The target is a tetratricopeptide repeat protein: MNIDAFRQMVAKNPKGFLGRYGLGNKILQENGSVEEAVEHLTVATQLDPTHVASHLALGRALIQLGRHADAKPVLTAGIDAVLSGRSNGGKDLVPDMQELLRSLG

The starting binder is a nanobody: EVQLLESGGGEVQPGGSLRLSCAASGFTLDIYSMSWYRQAPGKQREWVSTIRIHGSTKYAESVKGRFTISRDNAKNTLYLQMSSLRAEDTAVYYCARNINVVGVETPDDADVWGQGTLVTVKP

The site is mostly helical. On the target, Ile63 and Leu100 offer a hydrophobic patch beside Arg60, while Asp92, Asp96 and Glu99 form an acidic stretch. The binder's CDR1 covers the patch, CDR2 faces the acids, and CDR3 reaches target Leu28 and Gln29. Numbering is sequential along each chain and follows no antibody scheme. All structures and outcomes here are computed, not measured. Each step edits the best design so far, called the parent.

## Step 1: Arg52Trp/Ile99Leu

Binder Arg52 forms a salt bridge with target Asp96 and hydrogen-bonds to the backbone of target Asp92. Binder Ile99 rests against target Leu28 and Gln29. For this variant, predicted binding strength shrinks sharply. No reliable pose emerges; losing the salt bridge is a plausible cause, but the edits cannot be separated.

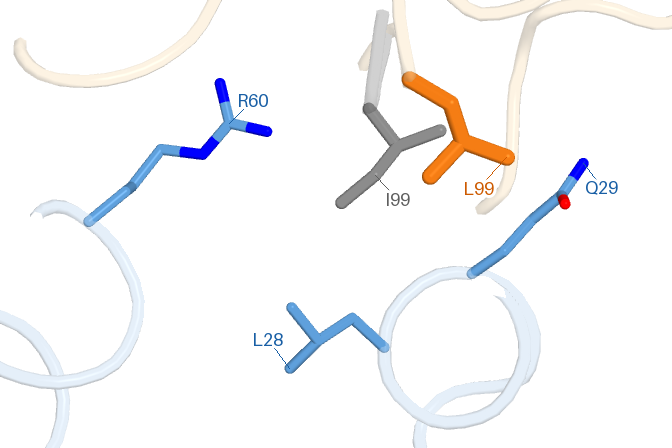
Ile99Leu overlaid on the parent's pose, with the old side chain gray, the new one orange, and target Leu28, Gln29 and Arg60 blue. The close-ups each come from a single predicted structure, whose polar contacts are dashed; the text follows the consensus of the predictions, so the two can differ.

## Step 2: Arg52Tyr/Ile53Phe/Val112Ile

Next to the binder's salt-bridging Arg52, Ile53 lies against target Asp96, Glu99 and Leu100; binder Val112 has no steady contact. This variant is predicted to bind far more loosely, and it cannot be placed with confidence. Two aromatic rings may crowd CDR2 while leaving the target's acids without a countercharge.

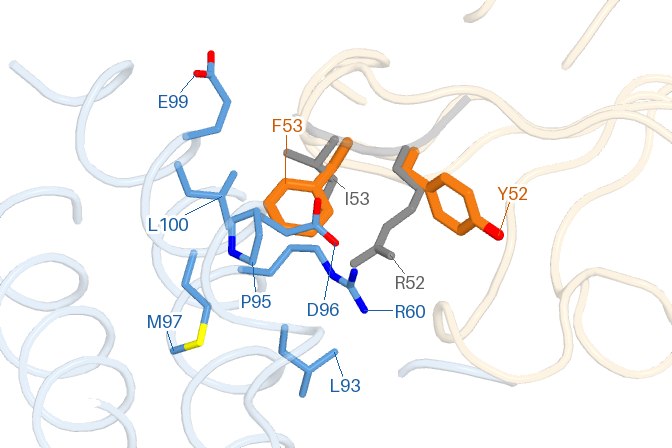
Arg52Tyr/Ile53Phe overlaid on the parent's pose, near target Asp96, Glu99 and Leu100.

## Step 3: Ile53Lys/Ile99Tyr

Both isoleucines provide packing, the first around target Leu100 and the second around target Leu28. Think of this pair as a large downgrade to predicted binding. The pose is again uncertain. Lysine might seem suited to the nearby acids, but it may replace isoleucine's compact nonpolar surface poorly.

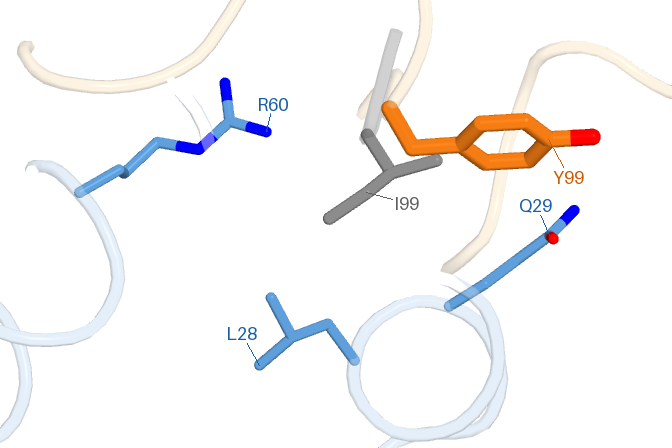
Ile99Tyr overlaid on the parent's pose, near target Leu28, Gln29 and Arg60.

## Step 4: Arg97Thr/Asp108His/Asp111Asn

In CDR3, Arg97 grazes target Leu28 and Asn31, Asp108 brushes target Gln29, and Asp111 leans on that same glutamine. With these edits, the modelled association is favored over the parent, and all three carry forward. Binder Asn111 keeps its packing, Thr97 and His108 make no steady contact, and binder Ile31 gains target Gln64. Shedding two negative charges may help against a partly acidic site.

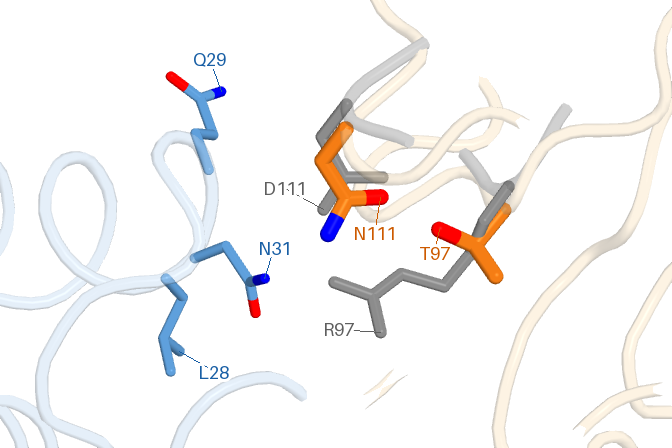
Arg97Thr/Asp111Asn with target Leu28, Gln29 and Asn31.

## Step 5: Asp30Arg

Asp30, in CDR1, only skims target Leu100. Once the binder acquires Asp30Arg, the complex is expected to be more stable, so this becomes the parent. Arg30 hydrogen-bonds to target Ser103, although binder Tyr32 loses its bond to target Gln64. The gain could come from the new bond or from removing a carboxylate beside a hydrophobic patch.

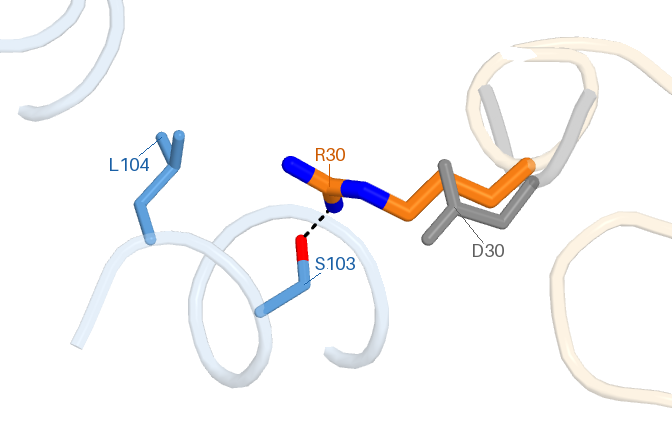
Asp30Arg with target Ser103 and Leu104.

## Step 6: Ile53Leu/Ala110Val

Binder Ile53 sits on target Asp96, Glu99 and Leu100, and binder Ala110 just reaches target Gln29. This pair greatly hinders predicted binding. Leu53 keeps the same partners and Val110 has none. In CDR1, Ile31 loses target Ile63 while Tyr32 regains its bond. Altered branching may shift the fit, but the contacts hardly explain so large a drop.

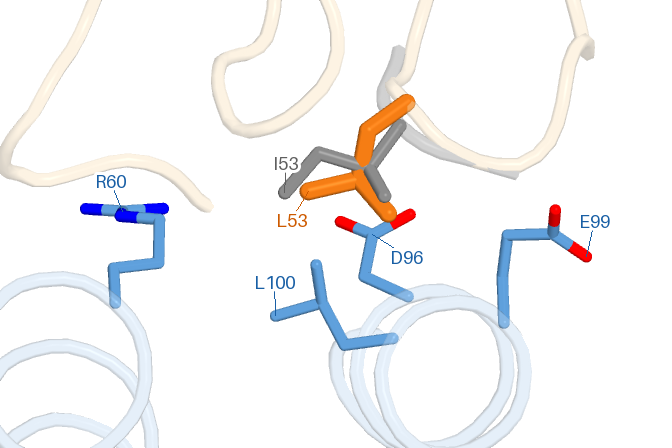
Ile53Leu with target Arg60, Asp96, Glu99 and Leu100.

## Step 7: Arg30Gly/Asn111Gln

Binder Arg30 bonds to target Ser103, while Asn111 touches target Gln29 and bonds to the backbone of target Leu28. Predicted binding strength persists at about the same level, and the parent stays. Gln111 keeps the backbone bond, Gly30 loses the serine, and binder Tyr32 regains target Gln64. Unless these changes compensate, removing Asp30 may have mattered more than adding arginine.

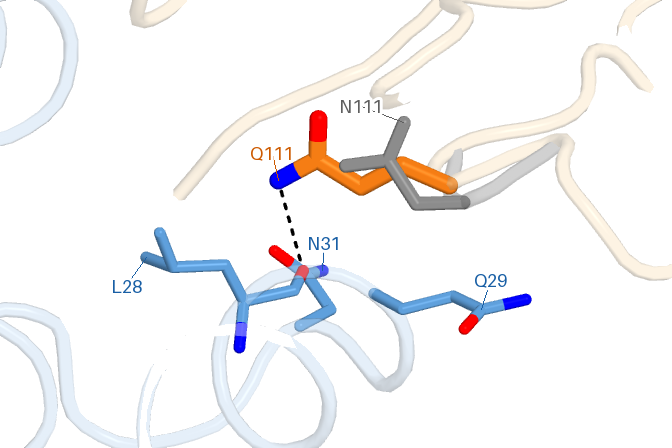
Asn111Gln with target Leu28, Gln29 and Asn31.

## Step 8: Arg52Trp/His54Leu/Asn100Phe

Binder Arg52 and His54 both bond to target Asp96, with His54 also resting on target Pro95; binder Asn100 grazes target Asn25. The variant is predicted to bind much more loosely and has no dependable pose. Nonpolar replacements probably leave the target's Asp96 carboxylate short of partners.

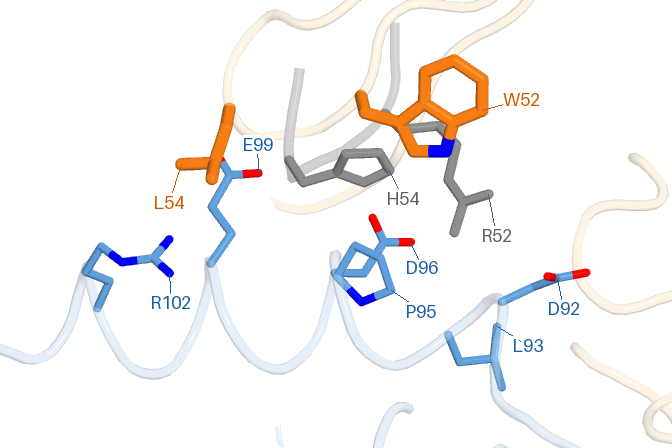
Arg52Trp/His54Leu with target Asp92, Pro95, Asp96 and Glu99.

## Step 9: Phe27Gln/Arg52Tyr/Ile99Tyr

On the binder, Phe27 brushes target Gln64, Arg52 holds target Asp92 and Asp96, and Ile99 covers target Leu28 and Gln29. Think of this set as a downgrade to computed binding. Gln27 makes no steady contact, Tyr99 adds packing and a hydrogen bond at target Asn25, and binder Ile53 gains a backbone bond to target Asp96. Tyr52 scarcely reaches that aspartate, however, and the gains apparently cannot repay the lost salt bridge.

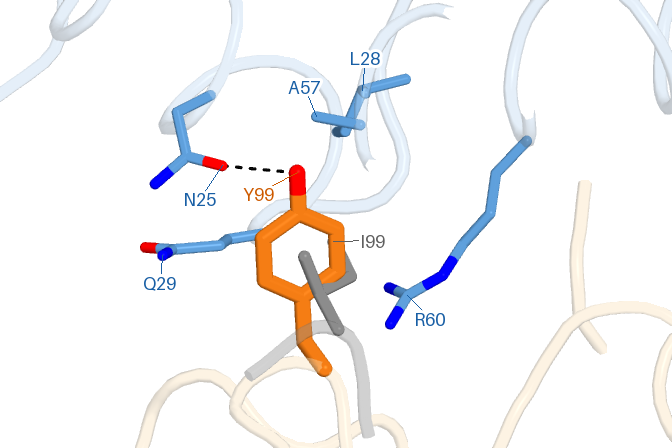
Ile99Tyr with target Asn25, Leu28, Gln29 and Arg60.

## Step 10: Arg30Asp/Arg52Ser/His54Ala

Binder Arg30 engages target Ser103, while Arg52 and His54 converge on target Asp96. Modelled association is strongly disfavored relative to the parent. There is no trustworthy pose to inspect, but removing two positive charges and adding a negative one likely suits this acidic surface badly.

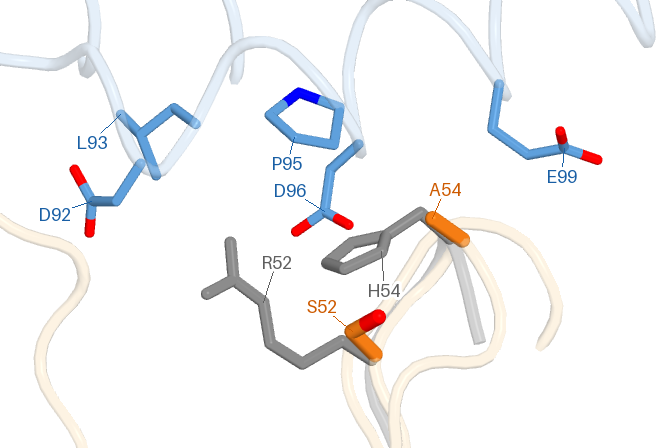
Arg52Ser/His54Ala with target Asp92, Pro95 and Asp96.

## Step 11: His54Ser/Ile99Leu/Asn100Phe

On the binder, His54 meets target Pro95 and Asp96, Ile99 meets target Leu28 and Gln29, and Asn100 skims target Asn25. With these edits, the complex is expected to be far less stable. Ser54 keeps only the backbone bond to the aspartate and the proline contact. Phe100 settles against target Asn25 and takes over position 99's backbone bond to target Arg60, while Leu99 hardly makes contact. The ring may be displacing its neighbor.

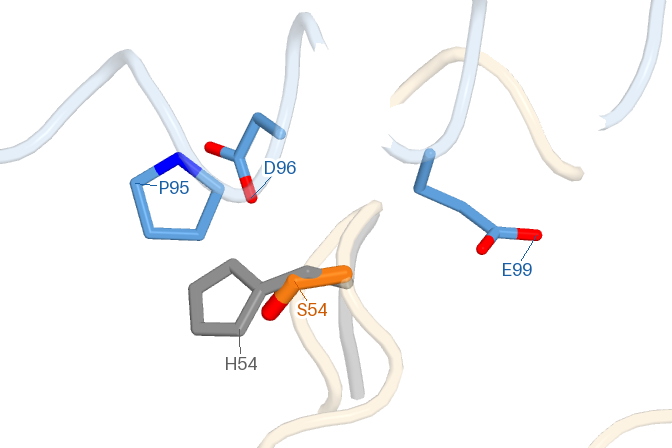
His54Ser with target Pro95, Asp96 and Glu99.

## Step 12: Phe27Trp/Thr97Arg

Binder Phe27 lightly touches target Gln64, and Thr97 has no steady partner. This pair helps predicted binding and carries forward. The restored Arg97 and the backbone of binder Asn111 both hydrogen-bond to target Asn31. Binder Tyr32 and Val101 also pick up target Gln64 and Leu93, respectively. Trp27 has no steady contact, so arginine looks the likelier contributor, though it is not tested alone.

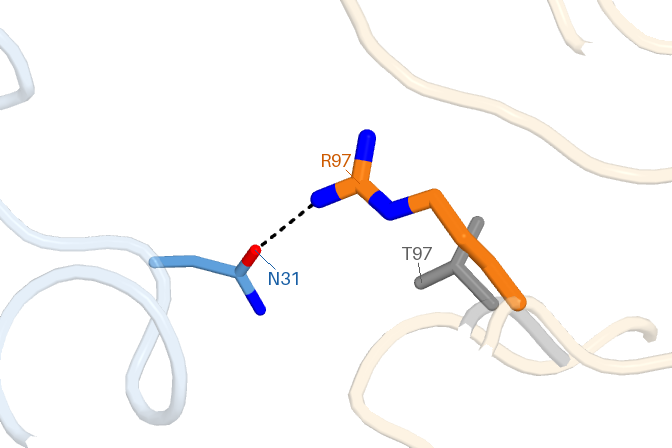
Thr97Arg with target Asn31.

## Step 13: Ile31Phe/His54Ala/Asn111Asp

Binder Ile31 nestles among target Arg60, Ile63, Gln64 and Leu100. Binder His54 bonds to target Asp96, and Asn111 to target Leu28 and Asn31. Predicted binding strength holds about level, so the parent stays. Phe31 keeps only target Ile63 and Leu100, and the side-chain bonds from positions 54 and 111 disappear. A new backbone bond from binder Ile53 to target Asp96 may compensate, but the contacts do not fully explain this tolerance.

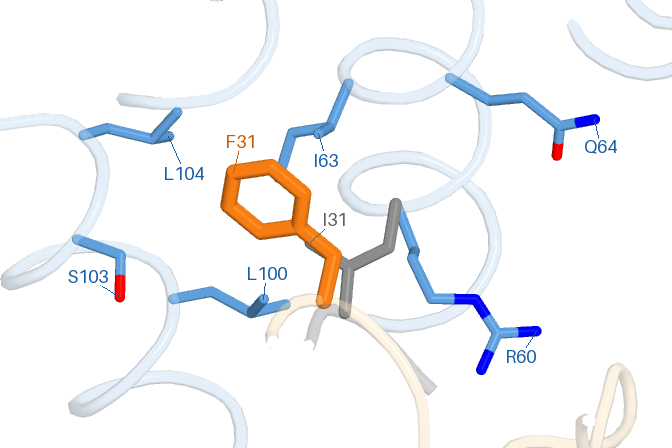
Ile31Phe with target Arg60, Ile63, Gln64 and Leu100.

## Step 14: Val101Met/Asn111Tyr

Binder Val101 touches target Leu93, and Asn111 links target Leu28, Gln29 and Asn31. This variant is predicted to bind far more loosely. Met101 keeps its partner, but Tyr111 retains only the glutamine contact, and CDR1 loses contacts with target Ile63 and Gln64. The ring may be too bulky for a place where smaller polar side chains fit.

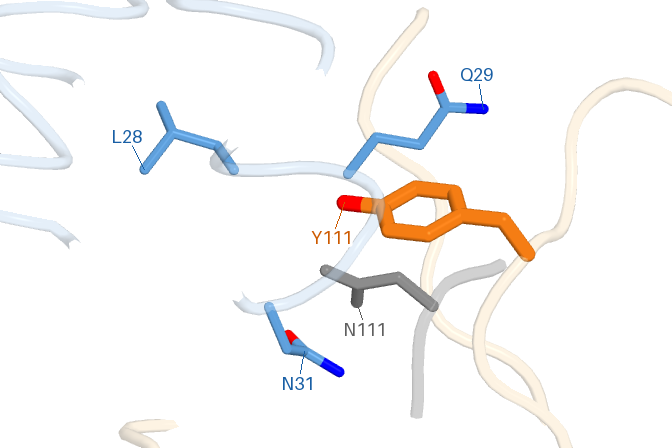
Asn111Tyr with target Leu28, Gln29 and Asn31.

## Step 15: Ile31Glu

Binder Ile31 covers target Ile63 and Leu100 and also contacts target Arg60 and Gln64. Think of this single edit as a large downgrade to predicted binding. Glu31 stays against the two hydrophobic residues and forms no salt bridge with the arginine. It probably pays to desolvate its charge and gets little back.

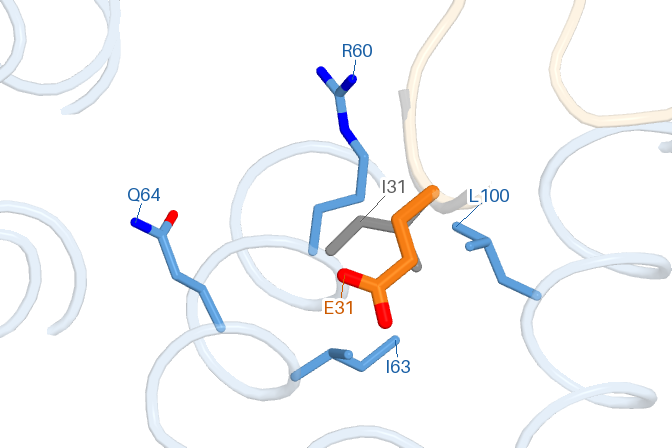
Ile31Glu with target Arg60, Ile63, Gln64 and Leu100.

## Step 16: Trp27Phe/Ile99Leu/Val102His

On the binder, Trp27 has no steady contact, Ile99 rests on target Leu28, and Val102 grazes target Asp92. Modelled association is favored over the parent, and the edits are kept. His102 hydrogen-bonds to that aspartate, a plausible source of the gain, although binder Val101 loses target Leu93. Phe27 has no steady partner. Leu99 covers target Leu28 and Gln29 and keeps the backbone bond to target Arg60, suggesting that leucine's earlier showings owed much to the accompanying edits.

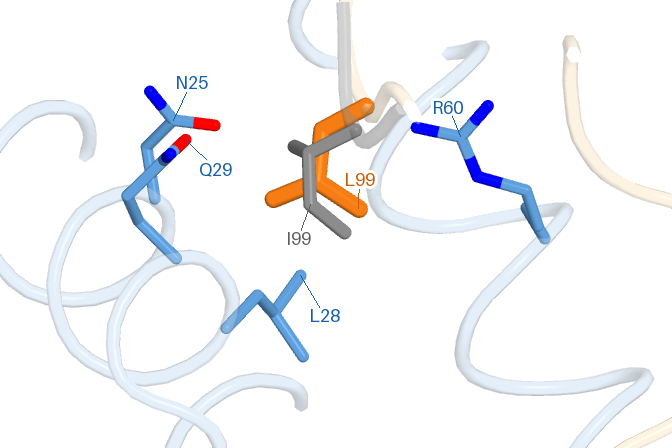
Ile99Leu with target Asn25, Leu28, Gln29 and Arg60.

## What the target wants

The best design overall comes from step 16: EVQLLESGGGEVQPGGSLRLSCAASGFTLRIYSMSWYRQAPGKQREWVSTIRIHGSTKYAESVKGRFTISRDNAKNTLYLQMSSLRAEDTAVYYCARNLNVHGVETPHDANVWGQGTLVTVKP

It differs from the start by Asp30Arg/Ile99Leu/Val102His/Asp108His/Asp111Asn and is predicted to bind far better, with a confidently modelled interface.

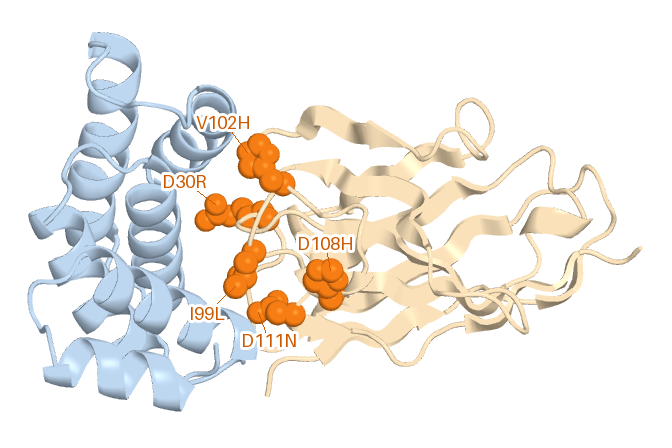
The final complex, with the target pale blue, the binder pale orange, and side chains that differ from the start as orange spheres.

The predictions favor a binder that meets target Asp92 and Asp96 with positive charge and hydrogen-bond donors. Binder Arg52 appears central, since every variant replacing it fares worse, though always alongside other edits. Histidines at 54 and 102 support it, with alanine tolerated at 54 in one combination.

They also favor nonpolar packing: isoleucine, or possibly phenylalanine, at binder position 31, isoleucine at 53, and leucine or isoleucine at 99. Around the edge, binder Arg97 and a modestly sized polar residue at 111 suit target Asn31 and the neighboring backbone, and arginine is preferred to aspartate at binder position 30.

The clearest thing to avoid is an acid at binder position 30 or 31. With less certainty, the predictions also argue against losing Arg52, reshaping Ile53, or placing aromatic rings at binder positions 99, 100 and 111.